A helical surface rich in arginine and lysine poses a mixed chemical problem. Its side chains end in positive charges that are costly to take out of water, yet their long stems, and the tyrosines among them, offer nonpolar surface to a partner. The target here, a transposase from Bacillaceae (possibly a single domain of it), presented such a site to a nanobody.

Target sequence: MMKRGERMKTTRACKINSITKEQTEALITLIRTFESAKRYSFNRLIEGENEKELIKKLQLKYLLNKRFCEDAVLRAQTILSSQKELLPV

Starting nanobody: EVQLVESGGGLVQPGGSLRLSCAASGFSLSYYDMSWVRQAPGKGLEWIGRIYFIGNIDYNPSLKSLVTISRDNSKNTLYLQMNSLRAEDTATYYCARENIETQELAYWGQGTTVTVSS

Computed backbone of the complex, before any changes:
């Protein structure tokens, strides 16, 4: 079984044709960076890392502002909580 | 075009070591999280580990003592060092680019086969 990417349909930005190629590339880079930070955070939370320390670590490692780092950790916590709720293993 | 080419597999005796390479083209390793996975004959995929583009590494706990992931961004190449190999490590080894889009797409190489035989 090869791991195939999960296909999840989302709404794309409705104003892509009104922004520059540079703005589009910057947005894609930010999304990529945020998703990596979220993935990293999920695994650190499983290991029991403290949320406040994790947020500081993200700011340094990912060069994201504090608000983005807080949101990445929050989303990771939400995913983890949802898994515990659905699968009491 | 995004391509991942694994190499370095082959026949090795138990207790031996190998270093696998994954040459990436069409994108820069410095911007993507990357994983190594393997598939033993007749079995499912087993995740080995991930290197985050920031350089941090996570390992499958059951394999952590056997493997080391590294990369050389200047050569756009990912590595898997394997030590103390056993027959159960016989598998095809793949590198994969972690998908970041809302529609998940995973790019996988063709794999390189490692056979551990006494």
């Amino acid at each position: 079984m090869m791991k195939r990417g999960e296909r999840m349909k989302t709404t794309r930005a409705c104003k892509i044709n009104s922004i520059t190629k540079e703005q589009t590339e910057a947005l894609i880079t930010l999304i990529r960076t945020f998703e990596s930070a979220k993935r990293y955070s999920f695994n650190r939370l499983i290991e029991g890392e403290n949320e406040k320390e994790l947020i500081k670590k993200l700011q340094l490692k990912y060069l994201l502002n504090k608000r983005f780092c807080e949101d990445a950790v929050l989303r990771a916590q939400t995913i983890l909580s949802s898994q515990k709720e659905l699968l009491p293993v | 075009e995004v391509q991942l080419v694994e190499s370095g597999g082959g026949l090795v005796q138990p207790g031996g070591s190998l270093r696998l390479s994954c040459a990436a083209s069409g994108f820069s390793l410095s911007y993507y999280d990357m994983s190594w996975v393997r598939q033993a004959p007749g079995k499912g995929l087993e995740w080995i580990g991930r290197i985050y583009f920031i350089g941090n590494i996570d390992y499958n706990p059951s394999l952590k003592s056997l493997v080391t992931i590294s990369r050389d961004n200047s050569k756009n190449t990912l590595y898997l060092q394997m030590n103390s190999l056993r027959a159960e490590d016989t598998a095809t080894y793949y590198c994969a680019r972690e998908n970041i889009e809302t529609q998940e797409l995973a790019y996988w190489g063709q794999g390189t086969t490692v056979t551990v035989s006494s």

All structures and binding outcomes described here were computed predictions, and none was measured. Residues are numbered sequentially along each chain, without an antibody numbering scheme, and every mutation was made in the binder.

In the starting complex, CDR1 lay against target Arg32, Ser36 and Arg39. CDR2 covered a broader area that included target Tyr40, Asn43, Arg44, Lys61 and Tyr62, while CDR3 also touched target Arg32 and Arg39. This design served as the first running best.

Engineered into the starting design, the p.Tyr31Gln mutation tightened predicted binding. Tyr31 in CDR1 had rested against target Arg32 and made a backbone hydrogen bond to it. Glutamine kept the bond but gave up the packing, and binder Ile100 also lost touch with that arginine. These losses did not explain the improvement. The mutant became the running best.

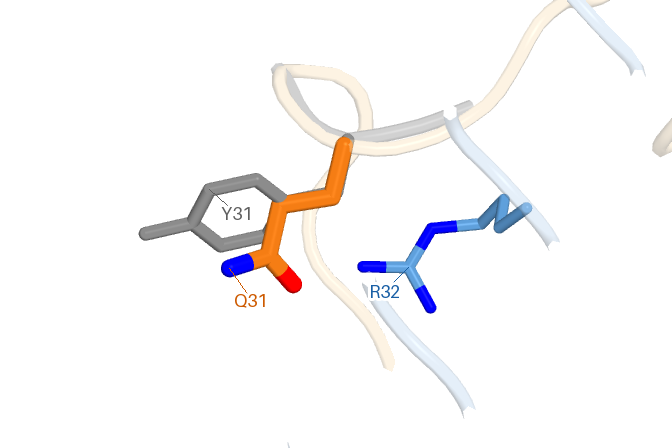
The p.Tyr31Gln mutation beside target Arg32, with the old side chain in gray, the new one in orange and the target in blue. In every panel, a dashed line is a polar contact in that particular model; the text follows the consensus of the predictions, so the two can differ.

Binding was evaluated for p.Asn56Phe, which hurt it badly in the prediction. Asn56 in CDR2 had lain against target Tyr40 and hydrogen-bonded to target Lys61, whereas the mutant could not be placed reliably. A phenyl ring cannot replace that hydrogen bond, and its bulk may also have been hard to accommodate. Asparagine was kept.

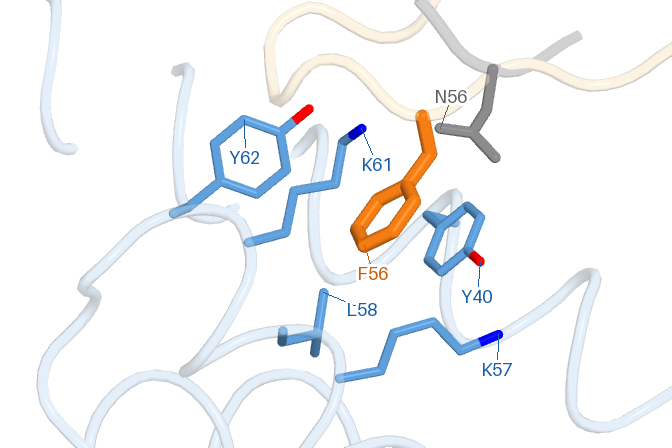
The p.Asn56Phe mutation with target Tyr40, Lys57, Leu58, Lys61 and Tyr62.

When p.Tyr52Asn was assessed, the binder was predicted to fall far short of the running best. Tyr52 in CDR2 had packed against target Arg39 and Tyr40 while hydrogen-bonding to target Asn43. With asparagine, no convincing complex emerged. The short amide probably could supply neither the ring's surface nor its reach, and it was rejected.

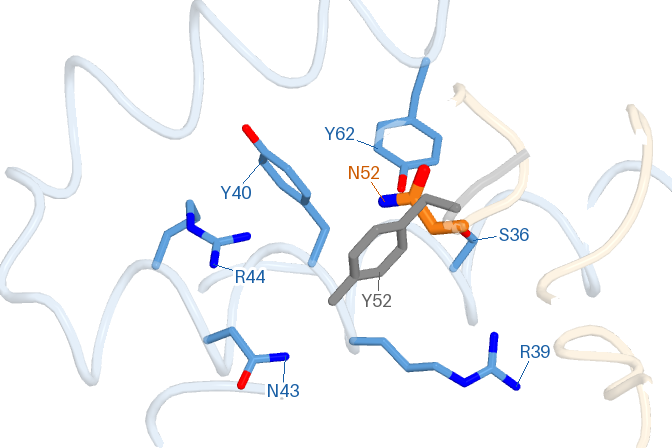
The p.Tyr52Asn mutant laid onto the earlier pose, with target Ser36, Arg39, Tyr40, Asn43, Arg44 and Tyr62.

For p.Asp33Gly together with p.Tyr52His, predicted binding was sharply down. Asp33 in CDR1 had formed a hydrogen bond to target Ser36 and a salt bridge with target Arg39. Glycine removed that carboxylate, while histidine put a smaller ring at position 52. The mutant's position on the target was uncertain, and the loss could not be divided between the mutations. Neither was kept.

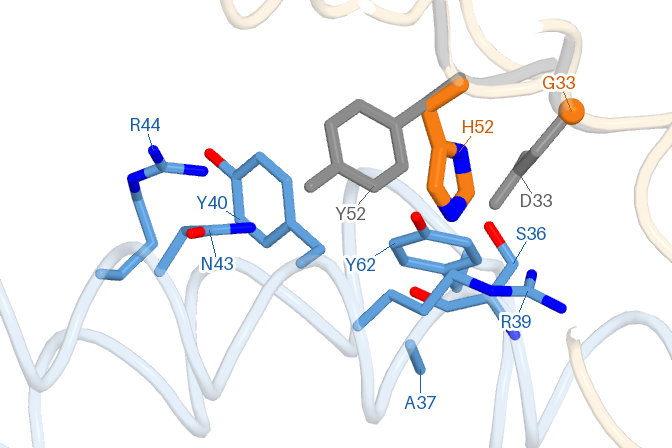
The p.Asp33Gly and p.Tyr52His mutations laid onto the earlier pose, near target Ser36, Arg39, Tyr40 and Asn43.

Modeling suggested that, upon p.Asp58Gln, the binder lost much of its affinity. In the running best, Asp58 of CDR2 hydrogen-bonded to target Asn43 and formed a salt bridge with target Arg44, despite lying near target Glu47. The neutral amide gave no dependable binding geometry and was discarded. Attraction to the arginine apparently mattered more than repulsion from the glutamate.

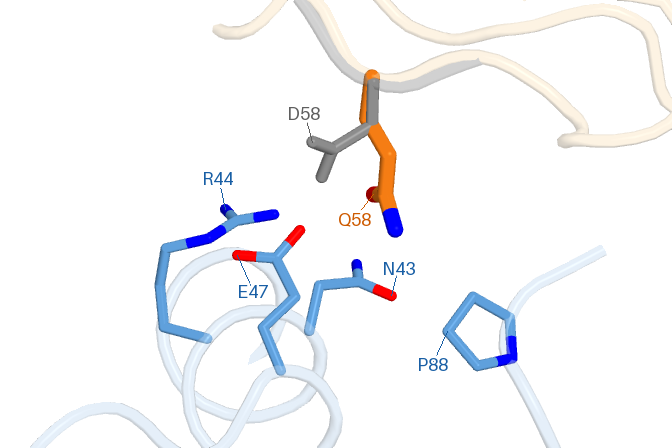
The p.Asp58Gln mutant laid onto the earlier pose, with target Asn43, Arg44, Glu47 and Pro88.

Introduced together into the running best, p.Tyr32Gln and p.Tyr52Glu greatly loosened predicted binding. The pair removed the CDR1 ring that had leaned on target Arg32 and the CDR2 ring that had met target Arg39 and Tyr40. No trustworthy arrangement remained. An added negative charge seemed a poor substitute for aromatic packing, although neither mutation was isolated. Both tyrosines stayed.

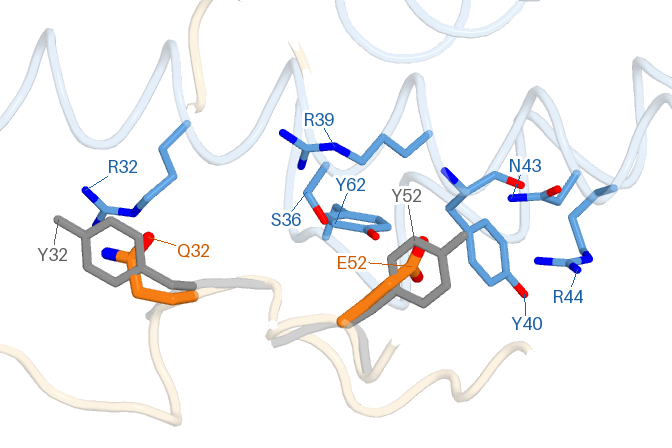
The p.Tyr32Gln and p.Tyr52Glu mutations laid onto the earlier pose, near target Arg32, Arg39, Tyr40 and Asn43.

Binding was evaluated for p.Phe53Met, which was predicted to help. Phe53 in CDR2 had contacted target Thr33, Ser36 and Tyr62. Methionine preserved these contacts and also reached target Arg32. Its flexible, nonpolar chain may have followed the helical surface more closely than a rigid ring could. Met53 joined Gln31 in the running best.

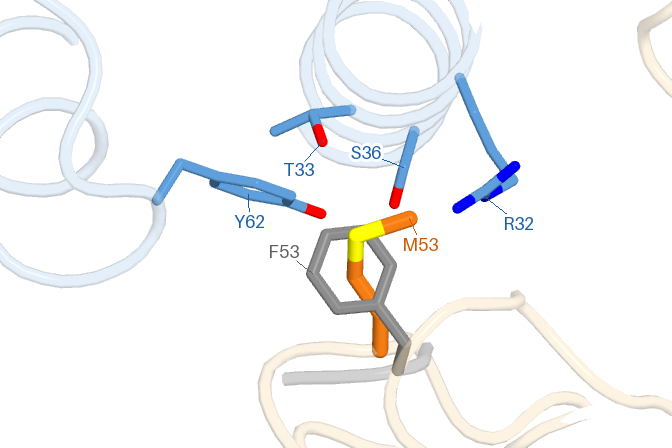
The p.Phe53Met mutation with target Arg32, Thr33, Ser36 and Tyr62.

Assessed with p.Asp58Leu, the binder underperformed the running best by a wide computed margin. Leucine resembles aspartate in shape but cannot form its salt bridge with target Arg44, and the mutant found no well-defined placement. Since both a polar and a nonpolar neutral residue had fared poorly, the charge was the likely requirement. Asp58 was retained.

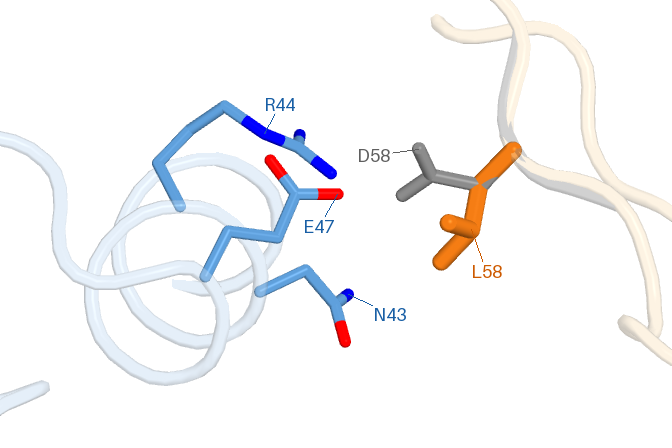
The p.Asp58Leu mutant laid onto the earlier pose, with target Asn43, Arg44 and Glu47.

The prediction for p.Ile54Leu with p.Glu98Ala was that binding went steeply down. Ile54 in CDR2 had nestled against target Tyr40, Lys61 and Tyr62, and Glu98 in CDR3 had formed a salt bridge with target Arg39. The mutant complex was too uncertain to interpret. Altered branching, the missing charge or both could have been responsible, and the pair was dropped.

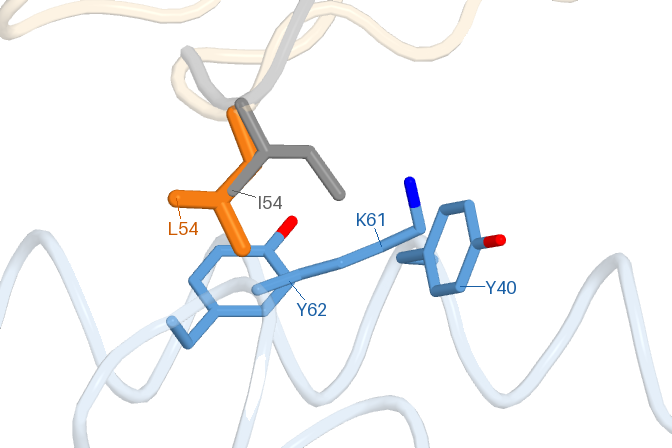
The p.Ile54Leu mutation laid onto the earlier pose, with target Tyr40, Lys61 and Tyr62.

Modeling suggested that p.Tyr52Asn, now made in the Met53 background, cost the binder a great deal of affinity. Where tyrosine had engaged target Arg39, Tyr40 and Asn43, asparagine made no lasting contact, and the nanobody adopted a different pose. The ring may therefore have helped to orient the whole binder. The running best was unchanged.

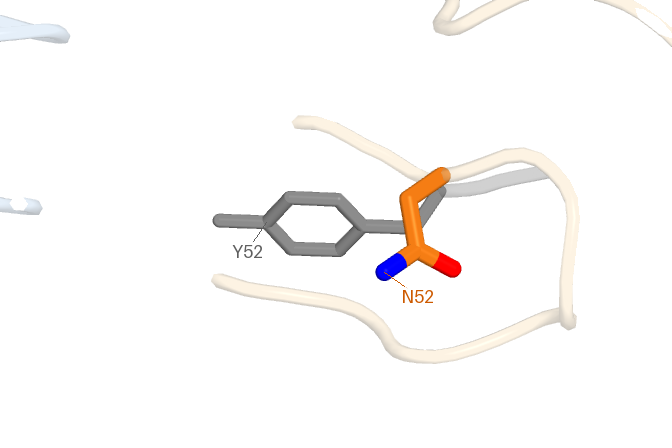
The p.Tyr52Asn site with the old binder laid onto the new pose, and no target residue near enough to draw.

Engineered into the running best, p.Gln31Leu roughly preserved predicted binding. Leucine made the same backbone hydrogen bond to target Arg32, as might be expected of a bond that needs no particular side chain. Elsewhere, the salt bridge from binder Glu98 to target Arg39 disappeared without evident penalty. Gln31 remained in place.

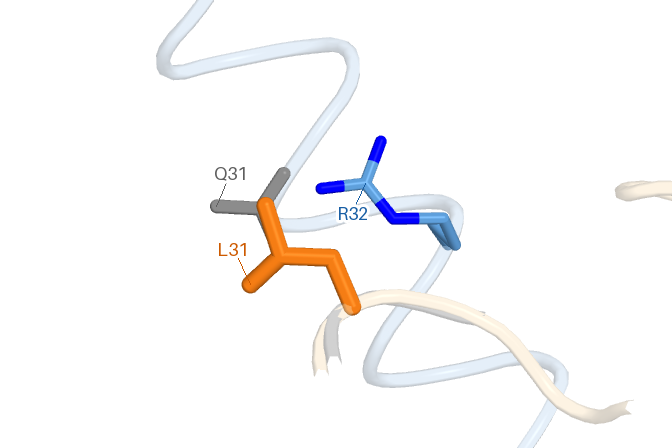
The p.Gln31Leu mutation beside target Arg32.

Binding was evaluated for p.Asn56Glu with p.Ile100Tyr, which together helped in the prediction. Glu56 kept the packing that asparagine had made with target Tyr40 and added a hydrogen bond to it. It also lay along target Lys61 and formed a salt bridge there. In CDR3, Tyr100 retained isoleucine's contacts with target Arg32 and Glu35 and extended to target Ile31. Either the charge pairing or the broader packing could have contributed, and this mutant alone could not separate them. Both mutations entered the running best.

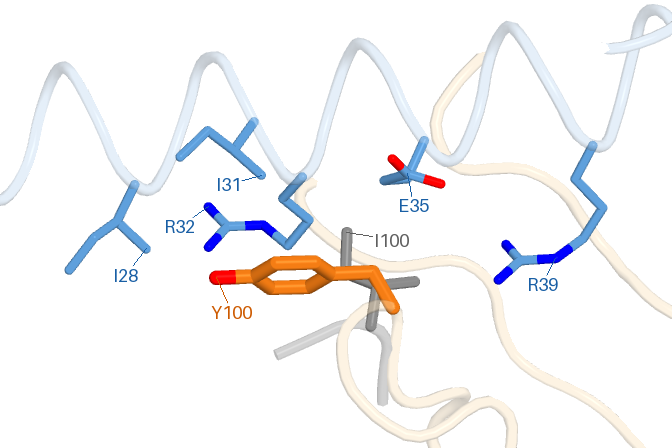
The p.Ile100Tyr mutation with target Ile28, Ile31, Arg32, Glu35 and Arg39.

When p.Gln31Tyr and p.Arg50Tyr were assessed together, the binder was predicted to perform like the running best. The restored Tyr31 kept the backbone hydrogen bond to target Arg32. In CDR2, Tyr50 still touched target Arg39 but no longer placed a positive charge beside it. That relief may have been offset by the loss of the salt bridge between binder Asp33 and the same arginine. Neither mutation was carried forward.

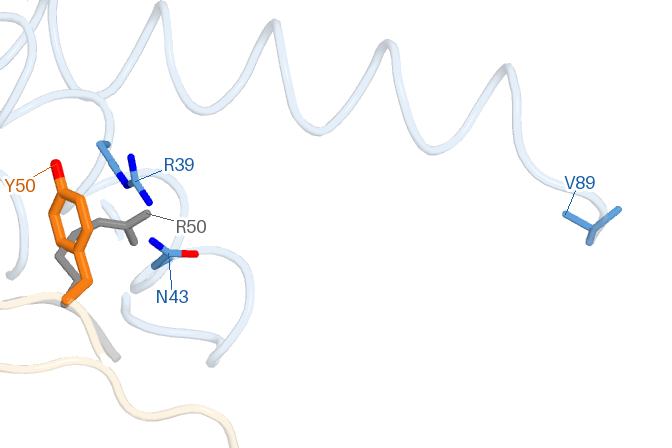
The p.Arg50Tyr mutation with target Arg39, Asn43 and Val89.

For p.Glu101Thr, predicted binding was flat. Neither glutamate nor threonine at this CDR3 position made a persistent contact with the target. An acid with no partner across the interface seemed to contribute little, even near so basic a surface. Glu101 stayed.

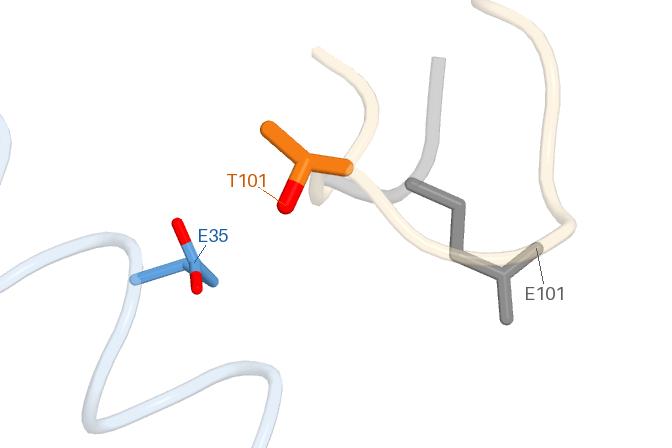
The p.Glu101Thr mutation with target Glu35.

Modeling suggested that, upon p.Arg50Tyr alone, the binder retained its affinity. Tyrosine again preserved the packing against target Arg39 and removed the like charge, this time with no loss elsewhere, so the apparent repulsion had probably cost little. The similar outcomes with and without p.Gln31Tyr also implied that the early advantage of Gln31 depended on its background. The running best kept Arg50.

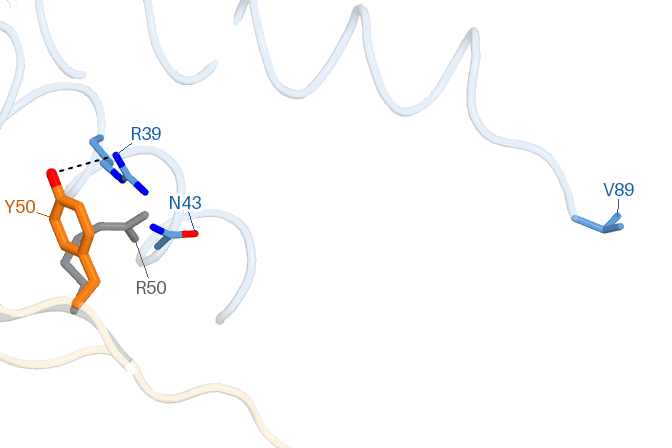
The single p.Arg50Tyr mutation near target Arg39, Asn43 and Val89.

Built into the running best, p.Tyr100Ile and p.Glu101Thr left predicted binding about the same. Ile100 still met target Arg32 and Glu35 but lost target Ile31, which binder Thr101 only grazed. Because p.Glu101Thr had been neutral alone, the ring at position 100 appeared dispensable. This pointed indirectly to Glu56 as the main source of the earlier joint gain. The mutant was not adopted.

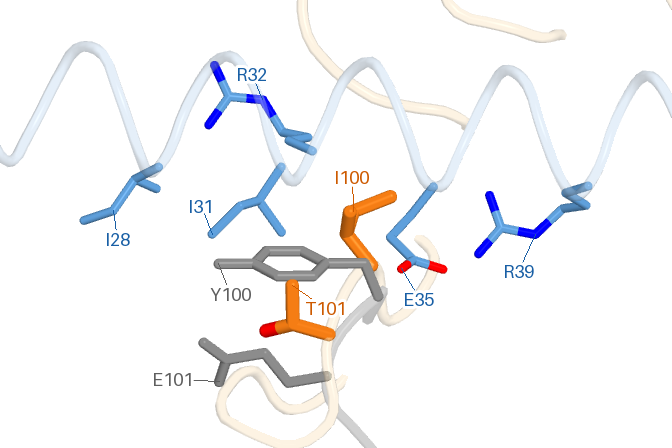
The p.Tyr100Ile and p.Glu101Thr mutations with target Ile28, Ile31, Arg32, Glu35 and Arg39.

Binding was evaluated for p.Tyr52Asn in the presence of Glu56 and Tyr100, and was predicted to suffer severely. Asparagine exchanged the tyrosine's contacts for a hydrogen bond to target Tyr62, and binder Tyr100 gained contact with target Ile28. However, binder Met53 parted from target Tyr62, and binder Glu56 lost its hydrogen bond to target Tyr40 and its packing against target Lys61. Tyr52 thus seemed to support its neighbors' contacts as well as its own, and it was retained.

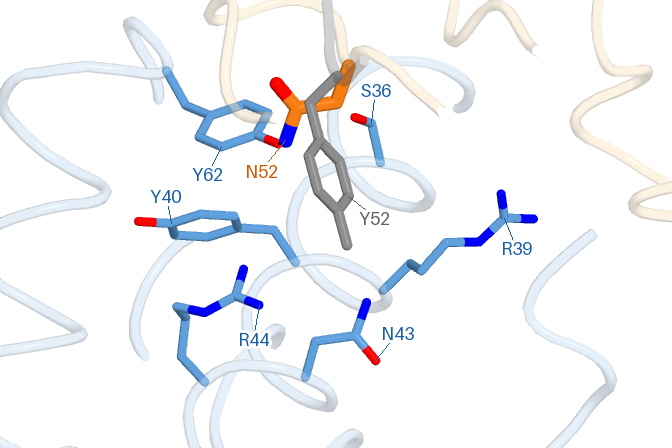
The p.Tyr52Asn mutation with target Ser36, Arg39, Tyr40, Asn43, Arg44 and Tyr62.

Assessed with p.Asp33Ala, the binder fell far below the running best in predicted binding. The hydrogen bond to target Ser36 and the salt bridge with target Arg39 were gone, alanine found no stable partner, and the nanobody sat differently on the target. This single mutation suggested that the aspartate mattered in its own right, which the earlier glycine double mutant could not establish. Asp33 was kept.

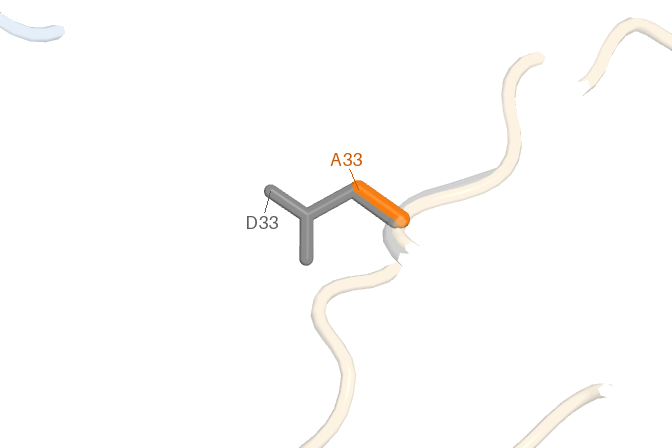
The p.Asp33Ala site with the old binder laid onto the new pose, and no target residue near enough to draw.

The best design overall carried p.Tyr31Gln, p.Phe53Met, p.Asn56Glu and p.Ile100Tyr. It was predicted to bind far better than the start, and its interface was modeled with confidence.

Final nanobody: EVQLVESGGGLVQPGGSLRLSCAASGFSLSQYDMSWVRQAPGKGLEWIGRIYMIGEIDYNPSLKSLVTISRDNSKNTLYLQMNSLRAEDTATYYCARENYETQELAYWGQGTTVTVSS

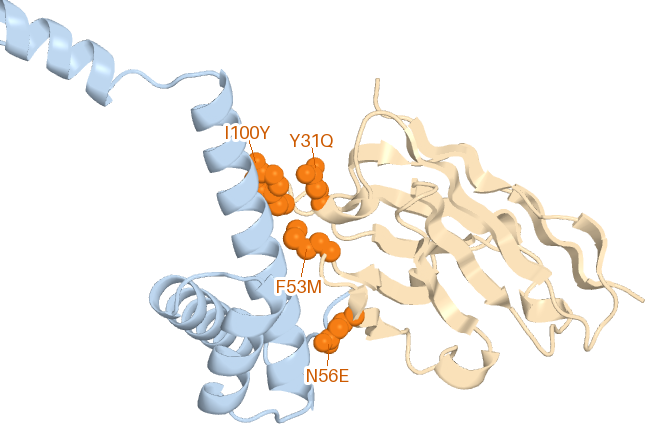
The whole final complex, with the target in pale blue, the binder in pale orange and the side chains that differ from the start as orange spheres.

The predictions favored a binder that set carboxylates against particular target cations, around a tyrosine at position 52. That tyrosine engaged target Arg39, Tyr40 and Asn43, while binder Asp33 met target Ser36 and Arg39, and binder Asp58 paired with target Arg44. Glutamate at 56, facing target Tyr40 and Lys61, was favored on less direct evidence, and flexible methionine was preferred to phenylalanine at 53. Binder Tyr32, Ile54 and Glu98 were prudent to keep, although each had been changed only alongside another residue.

There was more freedom at binder position 31, which bonded through its backbone, at 50, which accepted arginine or tyrosine, at 100, which accepted isoleucine or tyrosine, and at 101, which scarcely met the target. The changes to avoid, according to the predictions, were shrinking Tyr52, removing the charge of Asp33 or Asp58, and placing phenylalanine at 56. Relieving a like-charge contact brought no predicted gain at position 50, and at 58, where it also sacrificed a salt bridge, the predicted cost was large.